# A Helical Minibinder Against a CYTH Domain

The target is a CYTH domain-containing protein from Eubacteriales, and the sequence shown may be only one domain of it.

Target sequence: MEIERKFLVKSCPSDIEKYSFISMEQTYISTSPTIRLRRENEKFVLTVKGSGLLSREEFELEITKEQYDNLILKRETPFVVKKRYKIPLYDNLVAELDVYDGELKGLKTVEVEFNTESEANGFVSPSWFGEDVTMDRRYKNTSLSIYGIPK

Its binding site is built on strands bearing the nonpolar Ile29, Ile35, Leu46, Val48, Phe59 and Leu61. Around them lie loops with Ser32, Pro33 and Glu57, and a helical stretch with Gln67, Asn70, Leu71 and Lys74.

The starting design, a 94-residue minibinder, faced this site with its second and third helices.

Starting sequence: REEFEEKASVLLELARNPDFPISELMEVGQDVSDILDEEGLEELKKKIFKAIPIIIVASADPGGKEEYEEAVEELEELLEEAAEAIEEAEEENQ

All structures and outcomes here were computed, each effect by comparing scores for predicted interfaces, and none was measured. Every candidate was made from the current lead, initially the starting design, and judged against it. Mutations always refer to the binder.

## The strand surface and its edges

The first candidate was Glu27→Tyr + Pro53→Ala. Glu27, on helix 2, had no stable partner, while Pro53, on helix 3, rested on the target's Val48 and Phe59. The pair ranked far worse, and the complex could not be modelled with confidence. Alanine offers less nonpolar surface than proline, but either mutation could have been responsible.

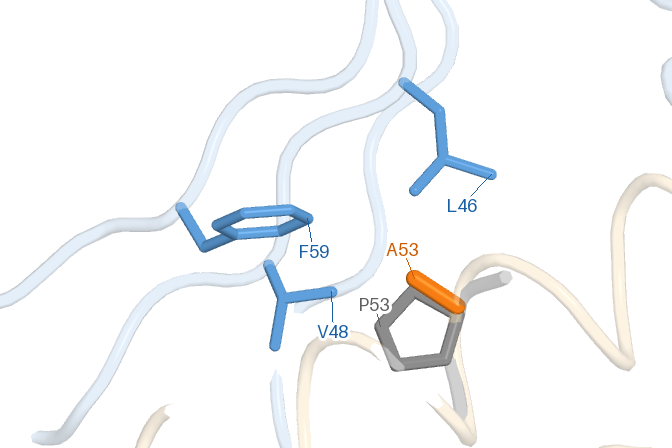
Pro53→Ala beside the target's Leu46, Val48 and Phe59, with the old side chain gray, the new one orange and target residues blue. Here and below, any dashes link polar atoms that lie close in one sampled model; the description keeps to bonds found in a majority of the models.

Glu42→Tyr replaced an acid on helix 3 that lay near the target's Glu57, a like charge. It was predicted to be neutral and was not kept. The tyrosine found no lasting contact, and the repulsion it removed had probably been minor.

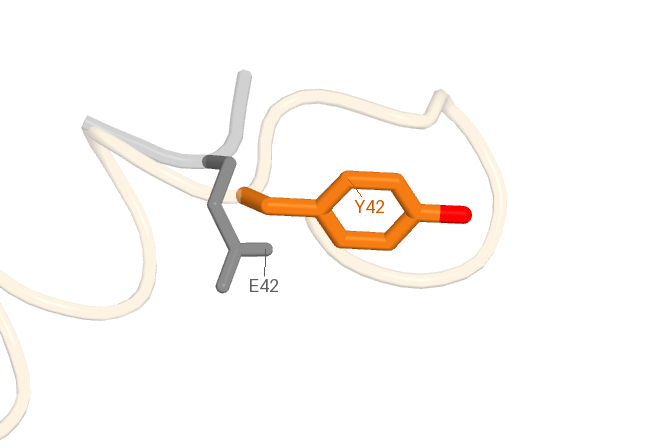
Glu42→Tyr, with no target residue near enough to be drawn.

Phe49→Tyr + Ile54→Tyr altered two residues of helix 3, the first packed against the target's Val48 and Phe59, the second just grazing its Leu61. The ranking hardly moved, and the lead stood. Tyr54 settled on Leu61 and the binder's Glu42 no longer sat near Glu57, but Tyr49 held only Val48, so gains and losses may have cancelled.

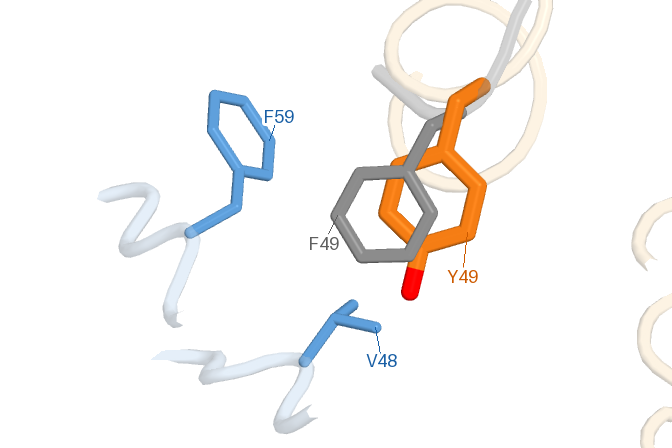
Phe49→Tyr with the target's Val48 and Phe59.

Glu42→Tyr + Pro53→Ala again removed the acid near the target's Glu57, along with the proline on its Val48 and Phe59. This candidate was inferior by the score. Ala53 reached only Phe59, which the binder's Phe49 ceased to touch, although its Gln30 gained a hydrogen bond to the backbone of the target's Ser51. Since Tyr42 alone had been neutral, thinner packing around alanine was the likely cause.

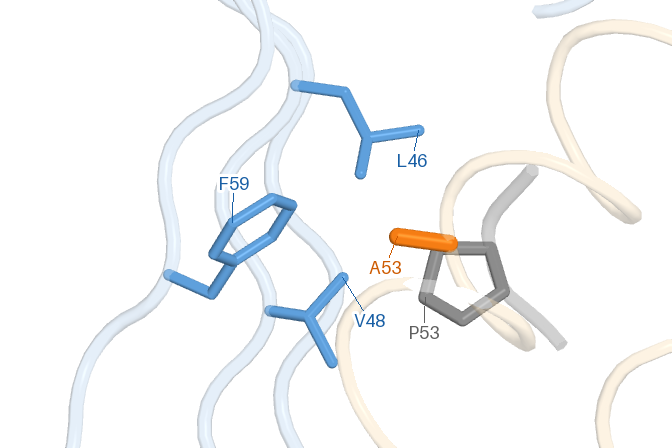
Pro53→Ala facing the target's Leu46, Val48 and Phe59.

Glu27→Arg + Pro53→Leu changed the unpartnered glutamate and that same proline. The candidate was predicted to bind better and became the current lead. Leu53 spread across the target's Leu46, Val48, Phe59 and Leu61, while Arg27 lay on its Pro33 and hydrogen-bonded to the backbone of Ser32. Leucine suits both a helix and a nonpolar surface, and arginine has the length to reach a loop, so both may have helped.

Other binder residues adjusted. Met26 gained the target's Val48, Gln30 met Pro33, and Asp37 approached the like-charged Glu57. Meanwhile Phe49 left Val48, Val57 left Ile63, and Ala60 lost its backbone hydrogen bond to Asn70.

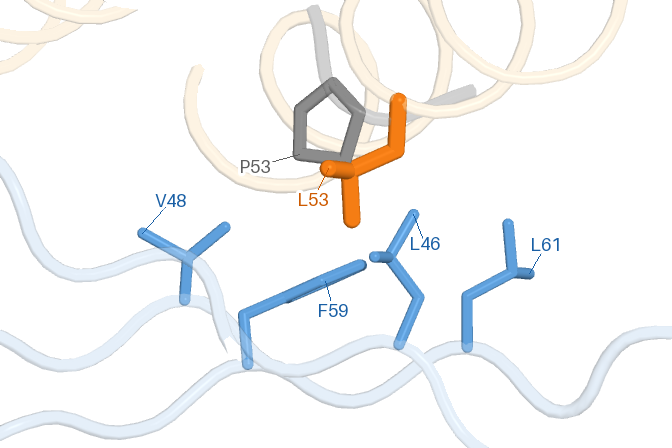
Pro53→Leu among the target's Leu46, Val48, Phe59 and Leu61.

## The flanks of the site

In Ile22→Glu + Ile56→Leu, Ile22 of helix 2 had leaned on the target's Ile29 and Lys74, and Ile56 of helix 3 had only brushed its Ile29, Ile35 and Leu71. The result was level with the lead and was not adopted. Glu22 kept both partners and formed a salt bridge with Lys74, and Leu56 met Leu46. The binder's Phe49 regained Val48 as its Gln30 lost Pro33. An exposed salt bridge may barely repay the cost of shedding water.

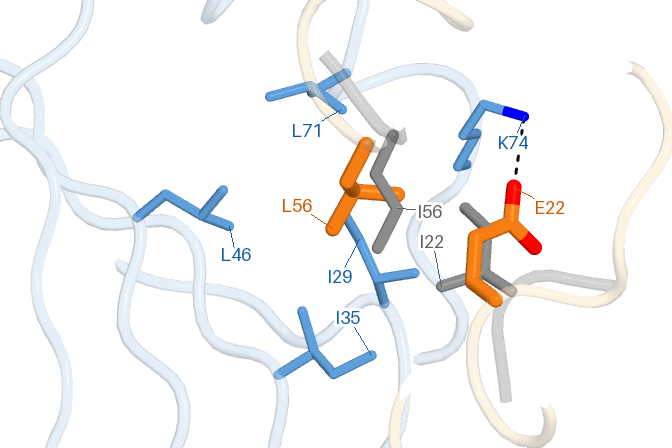
Ile22→Glu + Ile56→Leu with the target's Ile29, Ile35, Leu46, Leu71 and Lys74.

Ile22→Val + Gln30→Lys shortened the residue on the target's Ile29 and Lys74 and replaced the glutamine on its Pro33. The combination was predicted to be strongly deleterious, and no reliable binding mode emerged. Reduced packing, a new positive charge near the target's Lys49, or both could have been at fault.

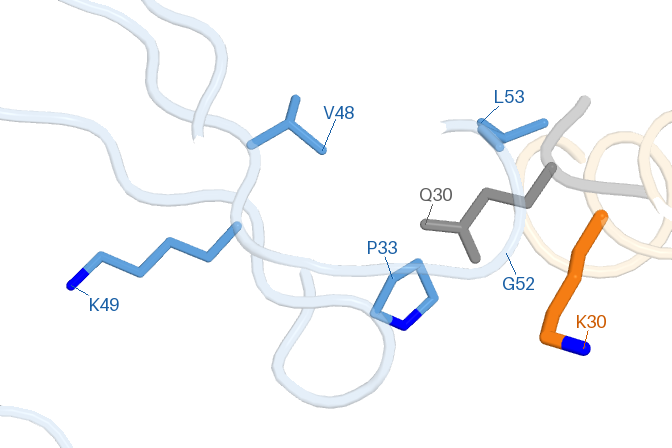
Gln30→Lys near the target's Pro33, Val48 and Lys49.

Lys45→Arg + Leu53→Ile involved the helix 3 lysine that formed a salt bridge with the target's Glu57, and the leucine spanning its Leu46, Val48, Phe59 and Leu61. It ranked far below the lead. Arg45 only skimmed Ser55 and Glu57, and Ile53 kept just Val48 and Phe59. The binder's Met26, Arg27 and Gln30 lost interactions, while Phe49, Val57 and Ala60 recovered their original ones. Isoleucine branches close to the backbone and may have lacked leucine's reach, though the lost salt bridge could also have mattered.

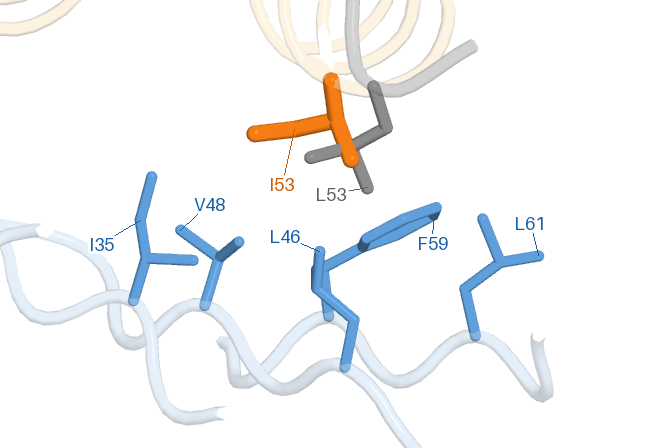
Leu53→Ile with the target's Ile35, Leu46, Val48, Phe59 and Leu61.

Gln30→Arg changed only the residue lying against the target's Pro33. Predicted binding was far worse, and the binder's placement became uncertain. Taken with the earlier lysine, this suggested that a long cationic side chain fits poorly here, perhaps because of the target's nearby Lys49.

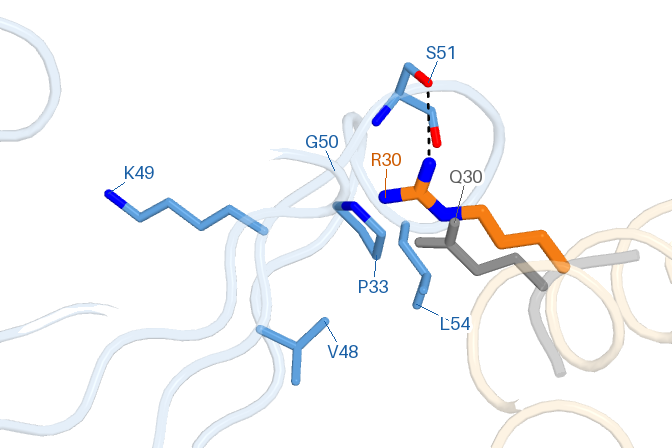
Gln30→Arg near the target's Pro33, Val48, Lys49 and Ser51.

## Helix 3 and the Ser32–Pro33 loop

Leu53→Ala + Pro62→Leu exchanged the leucine on the target's strands and a loop proline that scarcely met its Asn70. The candidate was far inferior by the score and gave no dependable complex. Alanine presumably left the nonpolar patch poorly covered, and losing the proline may have loosened the binder's loop.

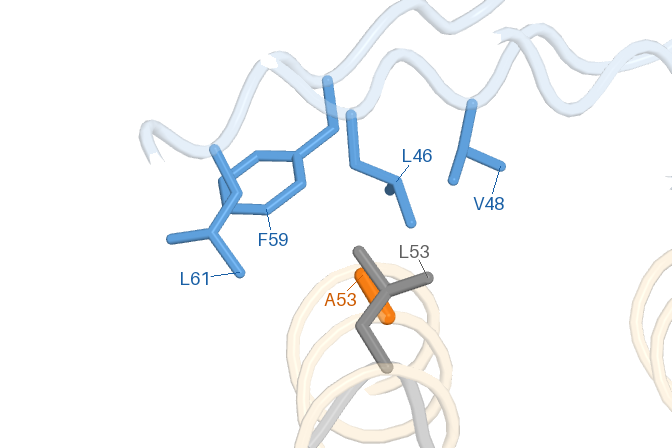
Leu53→Ala over the target's Leu46, Val48, Phe59 and Leu61.

Next came Arg27→Ser + Lys50→Val. Arg27 had engaged the target's Ser32 and Pro33, and Lys50 of helix 3 had lain along its Phe59. This design ranked much worse, with no trustworthy model of the interface. Both replacements were short and might have failed to reach those partners, but their effects could not be separated.

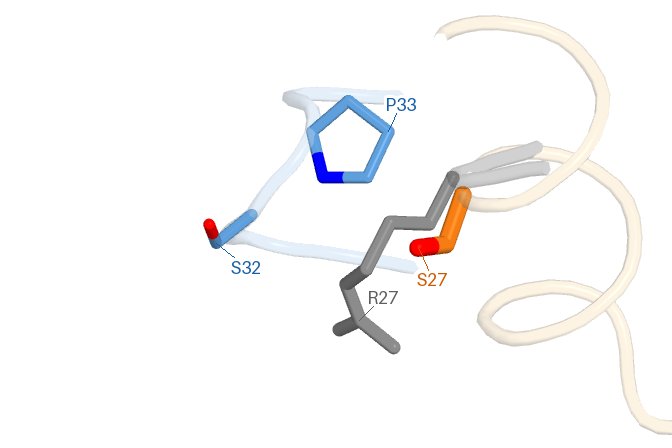
Arg27→Ser beside the target's Ser32 and Pro33.

Lys45→Thr + Val57→Glu replaced the salt-bridge partner of the target's Glu57 and a helix 3 valine that touched its Gln67. The prediction was for much poorer binding, and the docking was left unresolved. Threonine cannot form the ion pair, and the new carboxylate was probably ill suited to a position near the target's Leu61, Ile63 and Leu71.

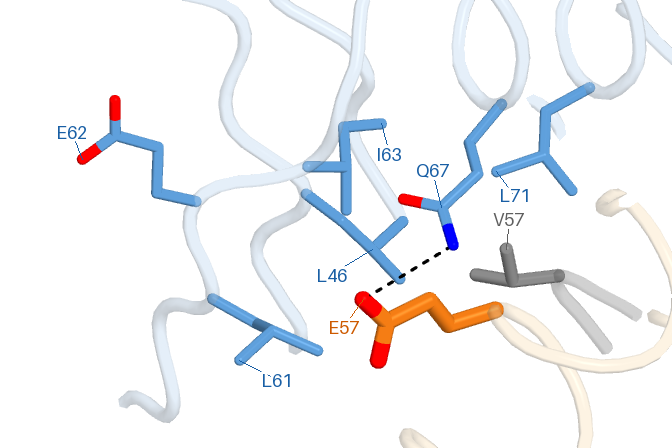
Val57→Glu among the target's Leu46, Leu61, Ile63, Gln67 and Leu71.

Arg27→Lys + Lys46→Phe changed the arginine on the target's Ser32 and Pro33, plus a helix 3 lysine at the fringe of its Phe59. The pair was predicted to be severely deleterious, and the binder took up no convincing position. Lysine keeps the charge but lacks arginine's flat, hydrogen-bonding head. That may have counted, although a role for Phe46 could not be excluded.

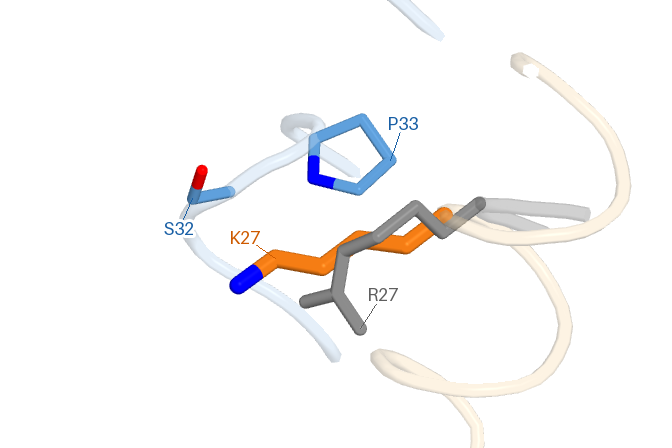
Arg27→Lys beside the target's Ser32 and Pro33.

Ile56→Leu + Val57→Tyr altered neighbours on helix 3, one in faint contact with the target's Ile29, Ile35 and Leu71, the other against its Gln67. The ranking fell steeply, and no confident structure resulted. Leu56 had been tolerated in an earlier pair, so suspicion fell on tyrosine, whose ring may have been too large for the valine's place.

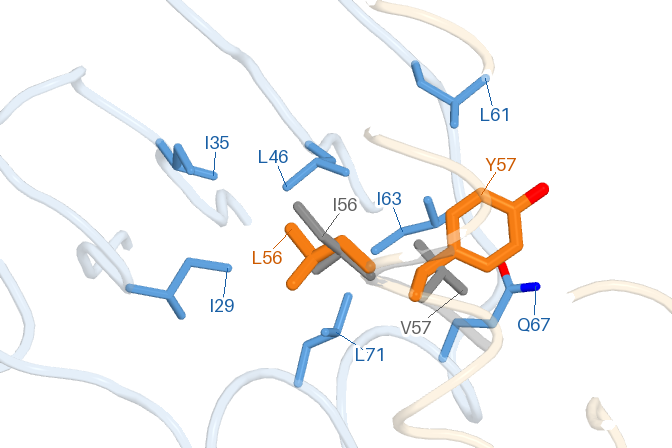
Ile56→Leu + Val57→Tyr with the target's Ile35, Leu46, Leu61, Gln67 and Leu71.

## Around the target's Pro33 and Phe59

Gln30→His returned to the binder's glutamine on the target's Pro33. It proved superior by the score and became the current lead. His30 packed on the same proline, so the contacts alone did not explain the gain. A compact, mostly uncharged ring might fit there more snugly than glutamine, without the charge of lysine or arginine.

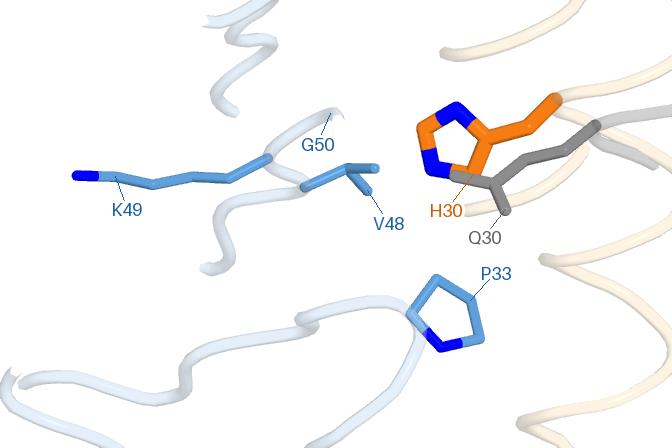
Gln30→His with the target's Pro33, Val48, Lys49 and Gly50.

Leu53→Ala, now made alone, trimmed the side chain covering the target's Leu46, Val48, Phe59 and Leu61. The candidate was predicted to bind worse. Ala53 only grazed Leu46, Phe59 and Leu61, and a new contact from the binder's Val57 to the target's Leu71 did not compensate. This isolated the value of leucine, most likely its ability to fill the nonpolar patch.

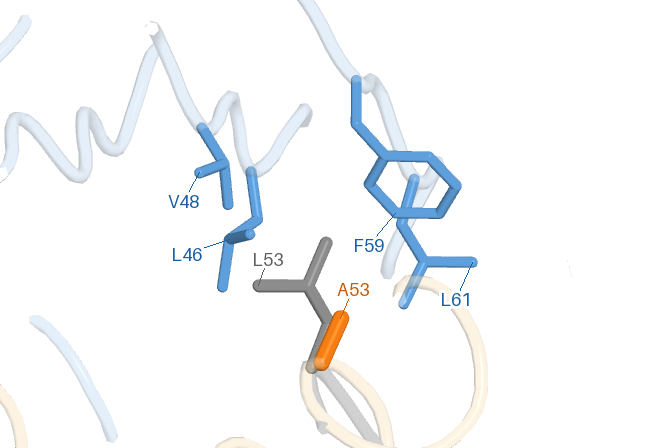
Leu53→Ala against the target's Leu46, Val48, Phe59 and Leu61.

Lys46→Trp + Phe49→Tyr changed two residues at the target's Phe59, which the lysine had barely reached and the phenylalanine had packed against. The pair was predicted to be beneficial and was carried forward as the current lead. Trp46 rested on Phe59, and Tyr49 covered both Val48 and Phe59. Fuller aromatic packing was a plausible reason, but neither mutation was tried alone.

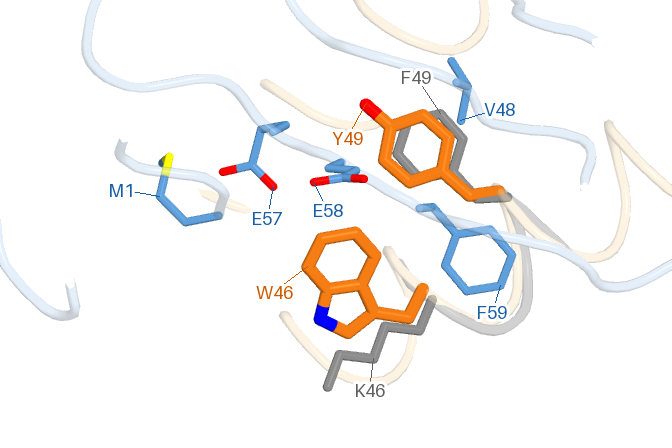
Lys46→Trp + Phe49→Tyr with the target's Met1, Val48, Glu57, Glu58 and Phe59.

Asp31→Glu + Trp46→Arg lengthened a helix 2 acid that had no regular partner and replaced the tryptophan on the target's Phe59. It ranked about even with the lead, which was retained. Glu31 remained unengaged, Arg46 only brushed Phe59, and the binder's Ala60 gained contact with the target's Lys74. Tryptophan therefore seemed dispensable, perhaps because Tyr49 did much of the work or because arginine suited the nearby acidic residues.

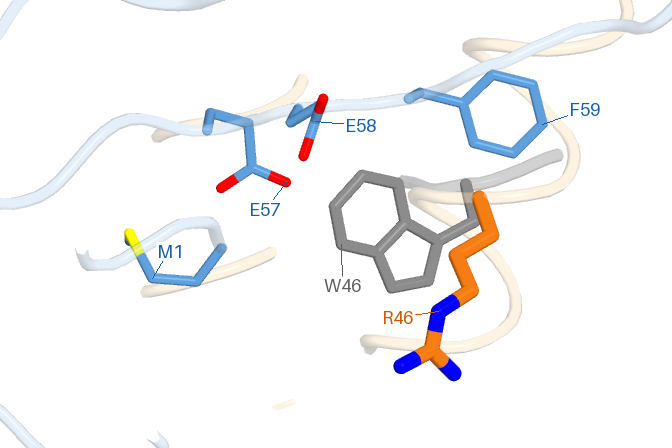
Trp46→Arg near the target's Met1, Glu57, Glu58 and Phe59.

## What the target asks of a binder

The best design carried Glu27→Arg + Gln30→His + Lys46→Trp + Phe49→Tyr + Pro53→Leu. It ranked far better than the start, and its interface was predicted with confidence.

Final sequence: REEFEEKASVLLELARNPDFPISELMRVGHDVSDILDEEGLEELKWKIYKAILIIIVASADPGGKEEYEEAVEELEELLEEAAEAIEEAEEENQ

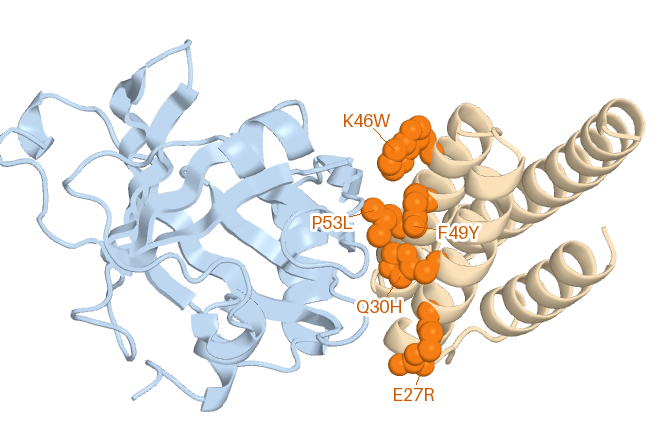
The final complex, with the target pale blue, the binder pale orange and side chains that differ from the start as orange spheres.

The predictions favored leucine at binder position 53, covering the target's Leu46, Phe59 and Leu61. An aromatic ring at 49 and the long chain of Lys50 completed the packing around Phe59, while position 46 accepted tryptophan or arginine. On helix 2, they favored histidine at 30 and, less certainly, arginine at 27, both against the target's Pro33, with Met26 covering Pro33, Ile35 and Val48.

At the margins, the preferred design kept Lys45 paired with the target's Glu57, a compact Val57 against Gln67, and Ala60 beside Asn70 and Leu71. Binder position 22 tolerated isoleucine or glutamate, and neither an added salt bridge there nor removal of the acid at 42 brought a predicted gain.

The clearest things to avoid were alanine at 53 and arginine at 30. Lysine at 30, isoleucine at 53, glutamate or tyrosine at 57, and replacements for Arg27, Lys45 or Lys50 were also disfavored, though only as members of pairs.